Biochemist: Let's start with the two chains. The target is an acyl carrier protein from Streptosporangiaceae, and the stretch we have may be only one domain of it: MTELEELIGDVISAVGGLSPPVDAVFFESGVTSVMLPALHEKIRRRTGRDFPLTAFFAHPTIRSLAAYLDGPLAAPEPLNDRPQGLAAARRNLRAQLMQRKG
The binder is a nanobody, and this is its starting design: QVQLQESGGGLVQAGGSLRLSCAASGRTSDIKAMGWFRQAPGKEREFVAAIRWNIGTTKYVDSVKGRFTISRDNSKNTVYLEMNSLKPEDTAVYYCGASDDIPLSISTIRYYDYWGQGTQVTVSS

Modelled complex:
């Protein structure tokens, strides 16, 4: 397993208590559409890679989603602070920028 | 928030074995990864072994692979490092680290927010 595959699997476990194999289709393994916003937010924050929610349908396995996120279309943003202090999520630049748009 | 206490260090002859323990206390439900790092005199703290808490996958630095084993006790919030075939090069202070968020890489020191005080391992030739 790659580090991205491990991260995605770890996030699925944290959100839903599930352990799908890397080639299993998410929605055949107990992942529901209600879970997707939480999975999306957690994966974006921890990787710094922006991707549409629809990627879970287009790349519906841990392996395929990880490969997509590792490609040029999902280039990471410069979010070096996120991994070092996720407990300090209010310092997350993206979340702060979204709050400032109000 | 999370406090870590290492134990099990000591003096051992080359070829010997030691088992390190790291017990976590405080907000242990937040722990997502735990690992062992070591610091020899005059060197930076370096990665040794780590485990993802929820899915159980492990990673080791190449120099210890096959000799060291990381494991966890799900009931005690404790991680262990079984060290076999010890070499003088393994002499260091061993630190337990923990992350309270799911790290992209469990081998990367910057993802670890909580640290123990360290336990000395000395391997004589």
């Amino acid at each position: 397993m790659t580090e991205l595959e491990e991260l995605i699997g770890d996030v699925i476990s944290a959100v839903g208590g599930l352990s799908p194999p890397v080639d299993a289709v998410f929605f055949e393994s107990g992942v529901t559409s209600v879970m997707l916003p939480a999975l999306h937010e957690k994966i974006r924050r921890r990787t710094g890679r922006d991707f549409p929610l629809t990627a879970f349908f287009a790349h519906p396995t841990i392996r395929s989603l990880a490969a997509y996120l590792d490609g040029p279309l999902a280039a990471p943003e410069p979010l070096n602070d996120r991994p070092q202090g996720l407990a300090a999520a209010r310092r997350n630049l993206r979340a702060q920028l979204m709050q400032r748009k109000g | 928030q999370v406090q870590l206490q290492e134990s099990g260090g000591g003096l051992v002859q080359a070829g010997g074995s030691l088992r390190l323990s790291c017990a976590a206390s405080g907000r242990t439900s937040d722990i997502k990864a735990m690992g062992w790092f070591r610091q020899a005199p005059g060197k930076e703290r370096e990665f040794v072994a780590a485990i993802r808490w929820n899915i159980g996958t492990t990673k080791y630095v190449d120099s210890v692979k096959g000799r060291f084993t990381i494991s966890r006790d799900n009931s005690k919030n404790t991680v262990y490092l079984e060290m076999n075939s010890l070499k003088p090069e393994d002499t260091a202070v061993y630190y337990c680290g923990a992350s309270d968020d799911i790290p992209l890489s469990i081998s990367t020191i910057r993802y670890y927010d909580y640290w123990g005080q360290g336990t000395q391992v000395t391997v004589s030739s």

Structural biologist: Residues are numbered sequentially along each chain as shown, so the nanobody numbers don't follow an antibody scheme. Everything we discuss, structures and binding effects alike, is computed; nothing has been measured.

Biochemist: Where does the starting design sit?

Structural biologist: On a helical face of the target that mixes charge with grease. Target residues E3, E6 and D10 are acidic, R46 is basic, and L7 and V11 are hydrophobic. From the binder's CDR2, R52 forms salt bridges with E6 and D10, K59 forms one with E3, and I55 packs against E6 and D10. From CDR3, D101 pairs with R46, I102 packs on D10, V11 and R46 and makes a backbone hydrogen bond to R46, L104 packs on L7, and S105 hydrogen-bonds to E3.

Biochemist: Take the variant with I55T and T57I in CDR2 and D101E in CDR3. Is it tolerated without loss of affinity?

Structural biologist: No, a large loss of affinity is predicted, so the starting design remains the running best. I55 had packed on E6 and D10, T57 had only grazed E6, and D101 had paired with R46. The variant has no reliable modelled pose, so there are no new contacts to read. D101E keeps the negative charge but lengthens the side chain, which may upset the pairing with R46. That is an inference, and the three changes can't be separated.

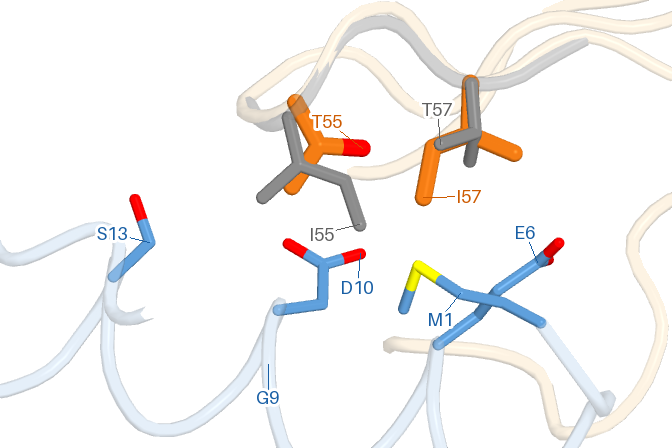
Close-up of I55T and T57I, with the variant laid onto the earlier design's pose: old side chains gray, new ones orange, and target residues M1, E6, G9, D10 and S13 blue. In every panel, a dashed line is a polar contact in that particular model; only those that persist from model to model count as bonds in the text.

Biochemist: Next, R52S and T57I in CDR2 with D100F in CDR3. What is your best estimate: does this strengthen, weaken or preserve binding?

Structural biologist: It weakens it, by a wide margin in this estimate, and the variant is dropped. R52 had bridged both E6 and D10. Serine has no charge to offer those acids, which probably matters, though the model finds no dependable pose to confirm it. T57 made little contact before, and D100 made none that was steady, so their shares remain unknown.

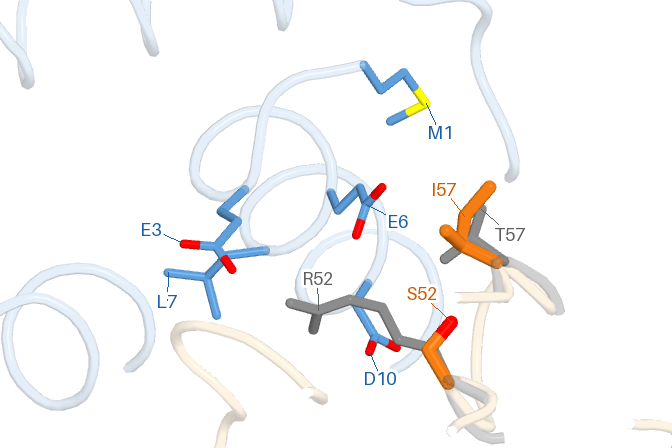
Close-up of R52S and T57I, with the variant laid onto the earlier design's pose, showing target residues M1, E3, E6, L7 and D10.

Biochemist: Now N54L in CDR2 together with R110E in CDR3. Relative to the running best, would you expect binding to rise or fall?

Structural biologist: Rise, most likely; this is a plain predicted improvement, and both changes are carried forward. N54 had only brushed D10 and S13, whereas L54 packs on S13 and A14. A nonpolar side chain plausibly suits A14 better than a polar one. Residue 110 has no steady target contact before or after. The binder also shifts, and T57 now packs on E6 and hydrogen-bonds to it. The two changes came together, so neither can claim the gain.

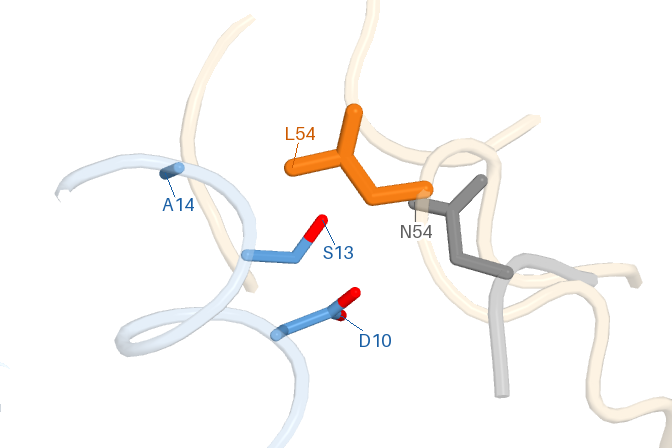
Close-up of N54L beside target residues D10, S13 and A14.

Biochemist: On that new background, I55T and T57I come with T108E in CDR3. Does the variant compromise binding?

Structural biologist: Yes, severely, according to the prediction, and the running best stands. Yet the contacts look respectable. T55 packs on D10 and hydrogen-bonds to it, I57 packs on M1 and E6 where T57 had packed on and hydrogen-bonded to E6, and E108 gains a salt bridge with the target's R90. The pose shifts as well. These contacts don't explain the loss, and they warn against judging a design by counting new interactions.

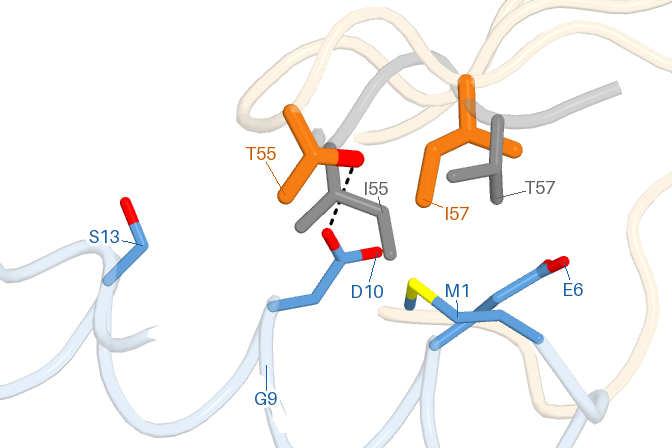
Close-up of I55T and T57I with target residues M1, E6, G9, D10 and S13.

Biochemist: What do R52E in CDR2 and D100H and D113E in CDR3 do to the interaction?

Structural biologist: They are predicted to loosen it greatly, so none is kept. R52 was packing on E6 and D10 and bridging both. Glutamate there would set a negative charge against two others, a likely source of repulsion. D113 had packed on the target's R94, while D100 had no steady contact. No trustworthy pose emerges, and R52E can't be blamed alone.

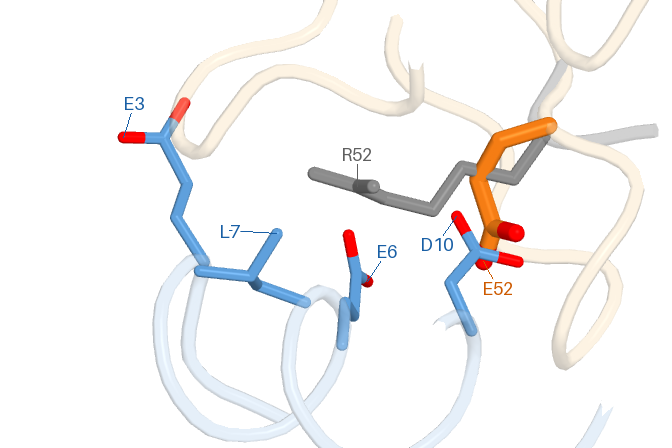
Close-up of R52E, with the variant laid onto the earlier design's pose, near target residues E3, E6, L7 and D10.

Biochemist: Are D100T and I102Y, both in CDR3, tolerated without loss of affinity?

Structural biologist: No, the expected loss is large, and the running best is unchanged. I102 packs among L7, D10 and V11. Tyrosine is bulkier and carries a polar hydroxyl, so it may fit that partly hydrophobic spot poorly. D100 had no steady target contact to lose. With no settled pose for the variant, the division of blame stays open.

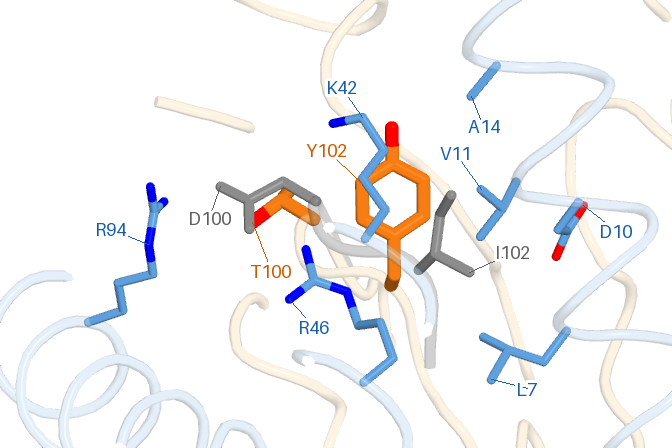
Close-up of D100T and I102Y, with the variant laid onto the earlier design's pose, around target residues L7, D10, V11, A14, K42, R46 and R94.

Biochemist: Consider T57P in CDR2 with I106F in CDR3. Would you say strengthened, weakened or preserved?

Structural biologist: Weakened, and heavily, by this estimate; neither change goes forward. T57 had hydrogen-bonded to E6 and packed on it. Proline's side chain can't make that hydrogen bond, which may contribute. I106 had no steady contact with the target, so its part is unclear, and the variant's pose is too uncertain to help.

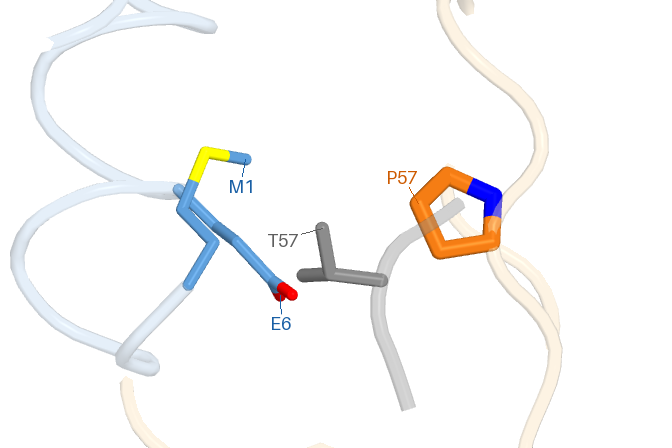
Close-up of T57P with target residues M1 and E6.

Biochemist: S105R and D113Q, both in CDR3: would they raise or lower binding relative to the running best?

Structural biologist: Neither; binding is predicted to stay about the same, and the running best is retained. S105 had hydrogen-bonded to E3, while R105 packs on E3 and forms a salt bridge with it, as a positive charge beside an acid readily can. Q113 loses D113's packing on R94 and only grazes N92. The pose shifts too. A gain at one position may be offsetting a loss at the other, but the pair can't show that.

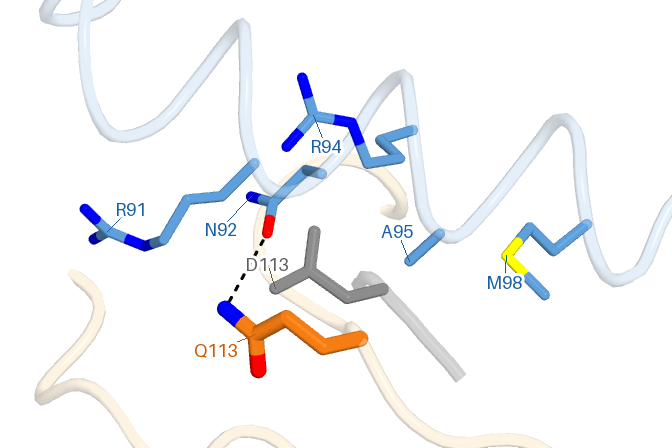
Close-up of D113Q near target residues R91, N92, R94, A95 and M98.

Biochemist: Now T57I in CDR2 with S99A and I109E in CDR3. Does this compromise binding?

Structural biologist: No, it is a plain predicted improvement, and all three changes join the running best. T57 gives up its hydrogen bond to E6, but I57 packs on both M1 and E6. Its larger nonpolar surface plausibly suits M1. Neither residue 99 nor residue 109 has a steady target contact before or after. The pose shifts, and K59 moves its salt bridge from E3 to E6. The credit belongs to the set, not to I57 alone.

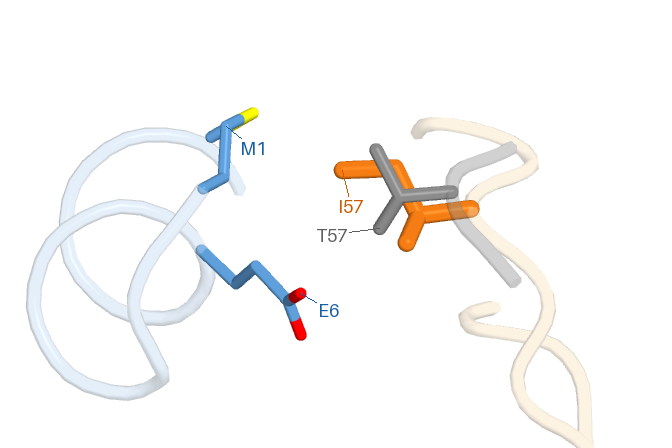
Close-up of T57I with target residues M1 and E6.

Biochemist: A single change in CDR1, K32R. What does it do to the interaction?

Structural biologist: Nothing notable; the predicted interaction holds, and K32 stays in the running best. Lysine and arginine both skim D10 and A14 without settling there, and both are positively charged, so a similar result is unsurprising. The pose does move slightly, enough for R52 to lose its packing on D10, with no clear cost.

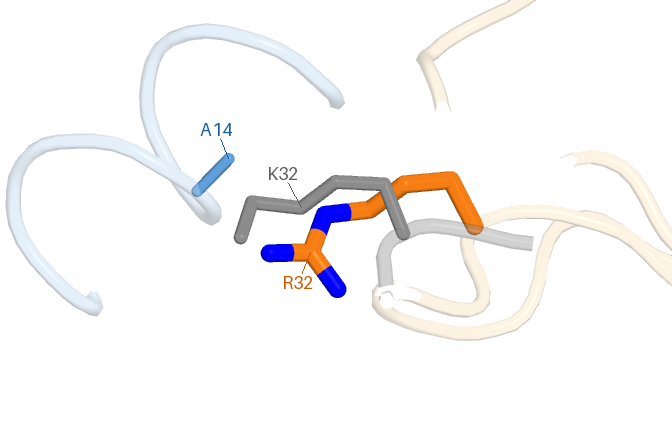
Close-up of K32R beside target residue A14.

Biochemist: Another single change, S107Y in CDR3. Is it tolerated without loss of affinity?

Structural biologist: No, a large loss is predicted, and S107 stays. Serine had only skimmed E3. Tyrosine packs on it, but the pose shifts and L104 loses its own packing on E3. The bulky ring probably crowds this stretch of the loop. Here the change stands alone, so the predicted loss belongs to it.

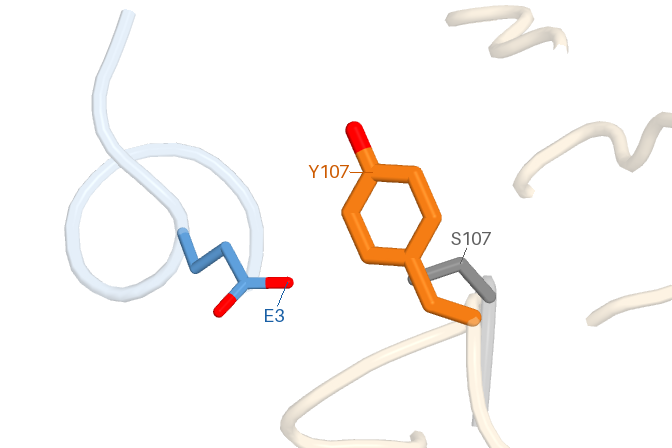
Close-up of S107Y at target residue E3, with the old binder laid onto the new pose.

Biochemist: R52K and K59R, both in CDR2, keep their positive charges. Do you estimate stronger, weaker or preserved binding?

Structural biologist: Much weaker, by this estimate, so both originals stay. R52 had packed on E6 and D10 and bridged both, and K59 had bridged E6. Since charge is conserved at both positions, charge alone can't explain the result. Lysine and arginine do differ in size and shape, which may matter. The variant lacks a dependable pose, and the two swaps can't be told apart.

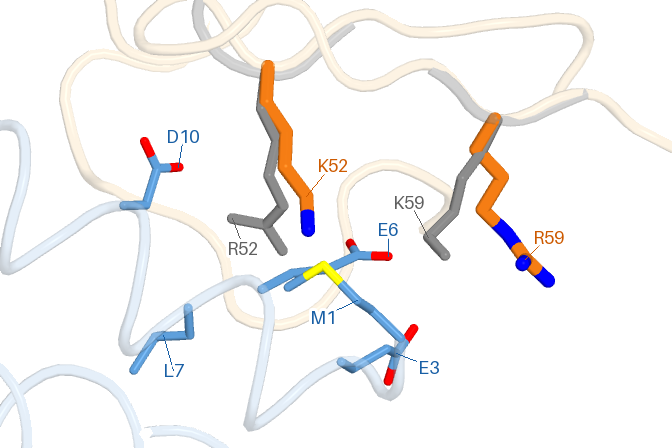
Close-up of R52K and K59R, with the variant laid onto the earlier design's pose, showing target residues M1, E3, E6, L7 and D10.

Biochemist: L104I in CDR3 is a subtle one. Raise or lower?

Structural biologist: Lower, most likely, by a plain margin, and L104 is kept. Leucine packs on E3, L4 and L7. Isoleucine packs on R46 instead, in a shifted pose. Both side chains are equally greasy, so their different branching is the likelier cause: leucine's shape seems to suit the L4 and L7 patch. This change too is tested alone.

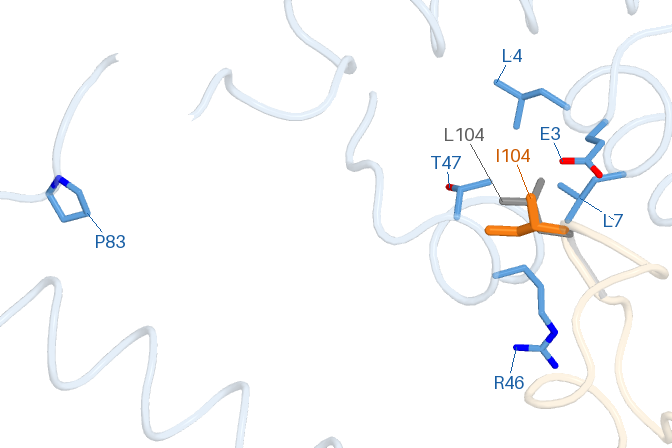
Close-up of L104I with target residues E3, L4, L7, R46, T47 and P83.

Biochemist: I55T in CDR2, this time by itself. Does it compromise binding relative to the running best?

Structural biologist: No, it's a plain improvement in the prediction, and T55 is carried forward. I55 had packed on G9 and D10. T55 keeps the packing on D10 and adds a hydrogen bond to it, a reasonable match between a polar side chain and an acid. Elsewhere D113 gains a salt bridge with the target's K101, while K59 loses its bridge to E6. I55T had appeared in two losing sets, so their other changes or the earlier backgrounds may have been at fault.

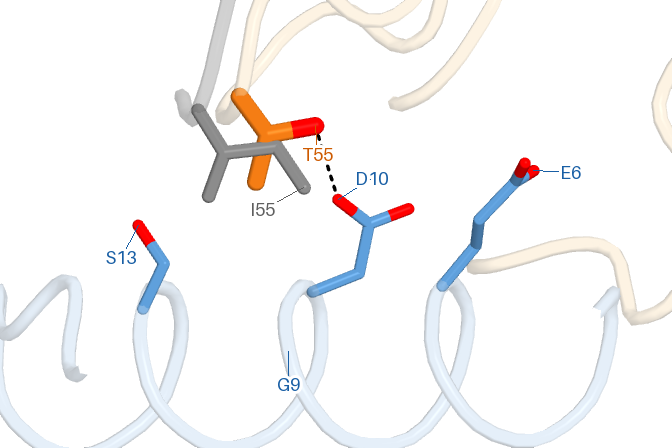
Close-up of I55T near target residues E6, G9, D10 and S13.

Biochemist: And Y114L, near the end of CDR3. What happens to the interaction?

Structural biologist: It is predicted to loosen, plainly though not drastically, so Y114 stays. Neither side chain has a steady target contact. The damage shows up in its neighbors: the pose shifts, D100 and D113 lose their salt bridges with K101, and Y111 loses its packing on L97. Y114 may therefore help hold the loop in place from behind, an indirect role inferred from those losses.

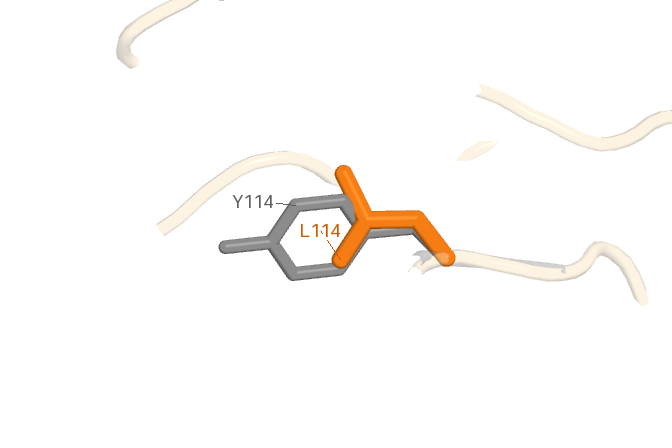
Close-up of Y114L with the old binder laid onto the new pose; no target residue is close enough to be drawn.

Biochemist: E110D and Y111D are neighbors in CDR3. Are they tolerated without loss of affinity?

Structural biologist: No, a plain loss of affinity is predicted, and neither is adopted. E110 had packed on L93 and Y111 on L97; neither aspartate keeps a steady contact. A small charged side chain is a poor substitute for tyrosine's ring against a leucine. The pose also shifts, and D100 and D113 lose their bridges to K101. How much each change contributes is unresolved.

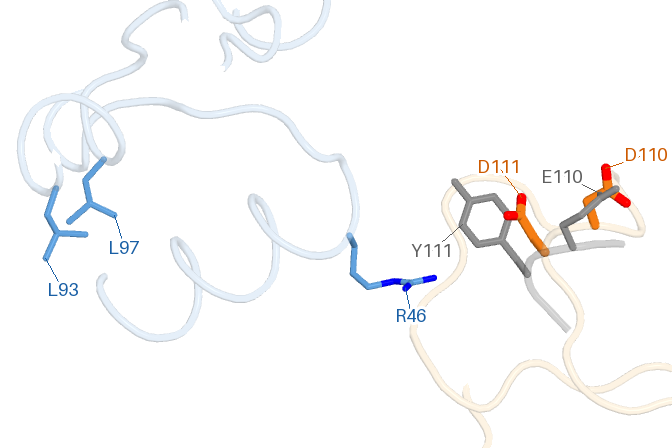
Close-up of E110D and Y111D with target residues R46, L93 and L97.

Biochemist: I57F in CDR2 with P103V in CDR3: strengthens, weakens or preserves?

Structural biologist: Preserves it, by this estimate, and the running best remains as it was. F57 packs on M1 and E6 just as I57 did, so another large nonpolar side chain appears acceptable there. P103 had grazed L7 and R46; V103 grazes L7 and K101. Around them, K59 regains a bridge to E6 and I102 packs on R46, while D101 stops packing on R46. These small trades bring no predicted net gain.

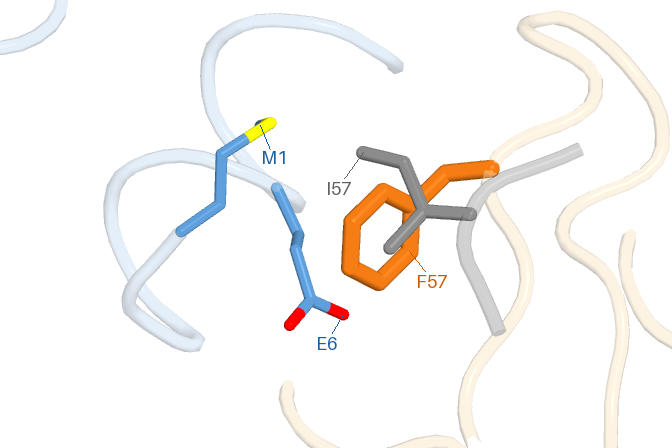
Close-up of I57F with target residues M1 and E6.

Biochemist: D101R and I102W, side by side in CDR3. Raise or lower?

Structural biologist: Lower, most likely, and by a large margin; both originals stay. D101 had bridged K42 and R46, so arginine would bring a positive charge toward two more, and repulsion is the likely problem. I102 had packed on L7, D10 and V11, with a backbone hydrogen bond to R46, and tryptophan is far bulkier. The model reaches no firm pose, so the two effects remain entangled.

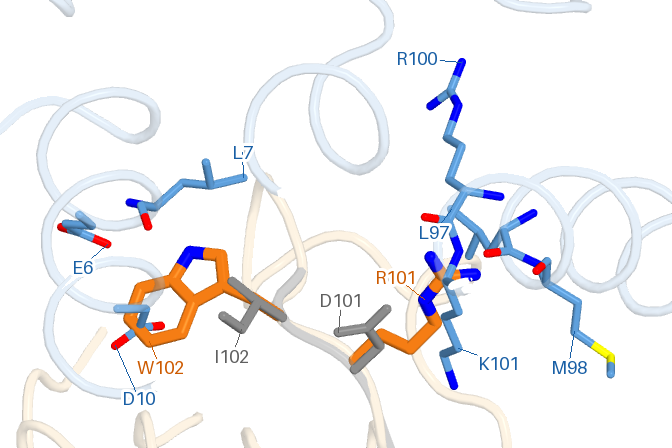
Close-up of D101R and I102W, with the variant laid onto the earlier design's pose, around target residues E6, L7, D10, L97, M98, R100, K101 and G102.

Biochemist: T55D in CDR2, alone. Does it compromise binding?

Structural biologist: Yes, badly, by prediction, and T55 is kept. Threonine had packed on D10 and hydrogen-bonded to it. Aspartate would put a second negative charge beside D10, so repulsion is the natural inference, although no reliable pose is available to show it.

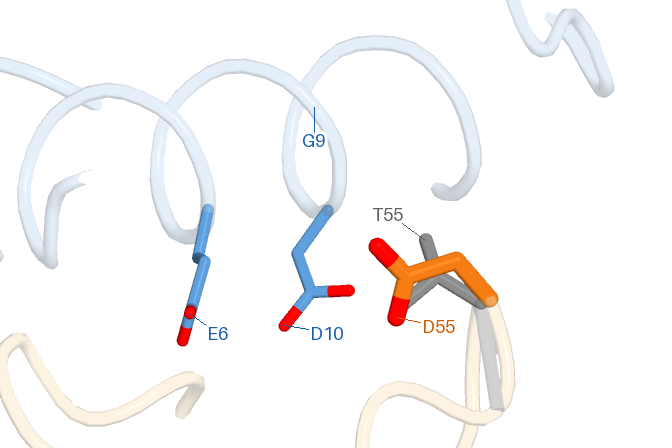
Close-up of T55D, with the variant laid onto the earlier design's pose, at target residues E6, G9 and D10.

Biochemist: So which design comes out on top?

Structural biologist: The one carrying N54L, I55T, T57I, S99A, I109E and R110E. It is predicted to bind far better than the starting design, and its modelled interface is a confident one. Its full sequence is: QVQLQESGGGLVQAGGSLRLSCAASGRTSDIKAMGWFRQAPGKEREFVAAIRWLTGITKYVDSVKGRFTISRDNSKNTVYLEMNSLKPEDTAVYYCGAADDIPLSISTEEYYDYWGQGTQVTVSS

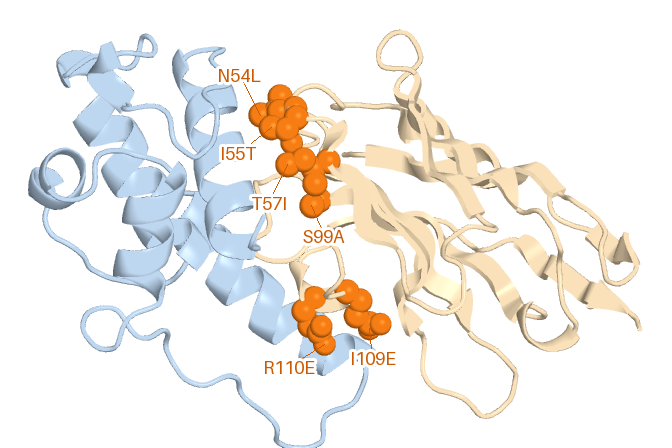
The whole final complex, with the target pale blue, the binder pale orange, and the side chains that differ from the start shown as orange spheres.

Biochemist: What, then, does this target want from a binder?

Structural biologist: The predictions favor matching its charges and filling its greasy spots with the right shapes. Against the acids E6 and D10, they favor arginine at binder position 52; serine, glutamate and lysine all appear in heavily losing sets, though never alone. At 55, threonine suits D10, while aspartate, tested alone, is strongly disfavored. At 57, a large nonpolar side chain such as isoleucine or phenylalanine seems to suit M1 and E6, and leucine at 54 goes with packing on S13 and A14. Both of those lessons come from combined changes.

Biochemist: And CDR3?

Structural biologist: Keep aspartate at 101, facing K42 and R46, and isoleucine at 102, against L7 and V11; every set that altered either one lost heavily, though always with other changes present. Leucine at 104 is better supported, since even isoleucine alone costs binding. Aspartates at 100 and 113 can pair with K101, and tyrosine at 111 can cover L97, but the evidence for each is shared with other changes. S105 contacts E3, and arginine there was tolerated in a pair. Avoid bulk at 107, and leave Y114 alone despite its lack of direct contact. Above all, don't trade a well-placed contact for a merely new one: several losing variants gained interactions and were still predicted to bind worse.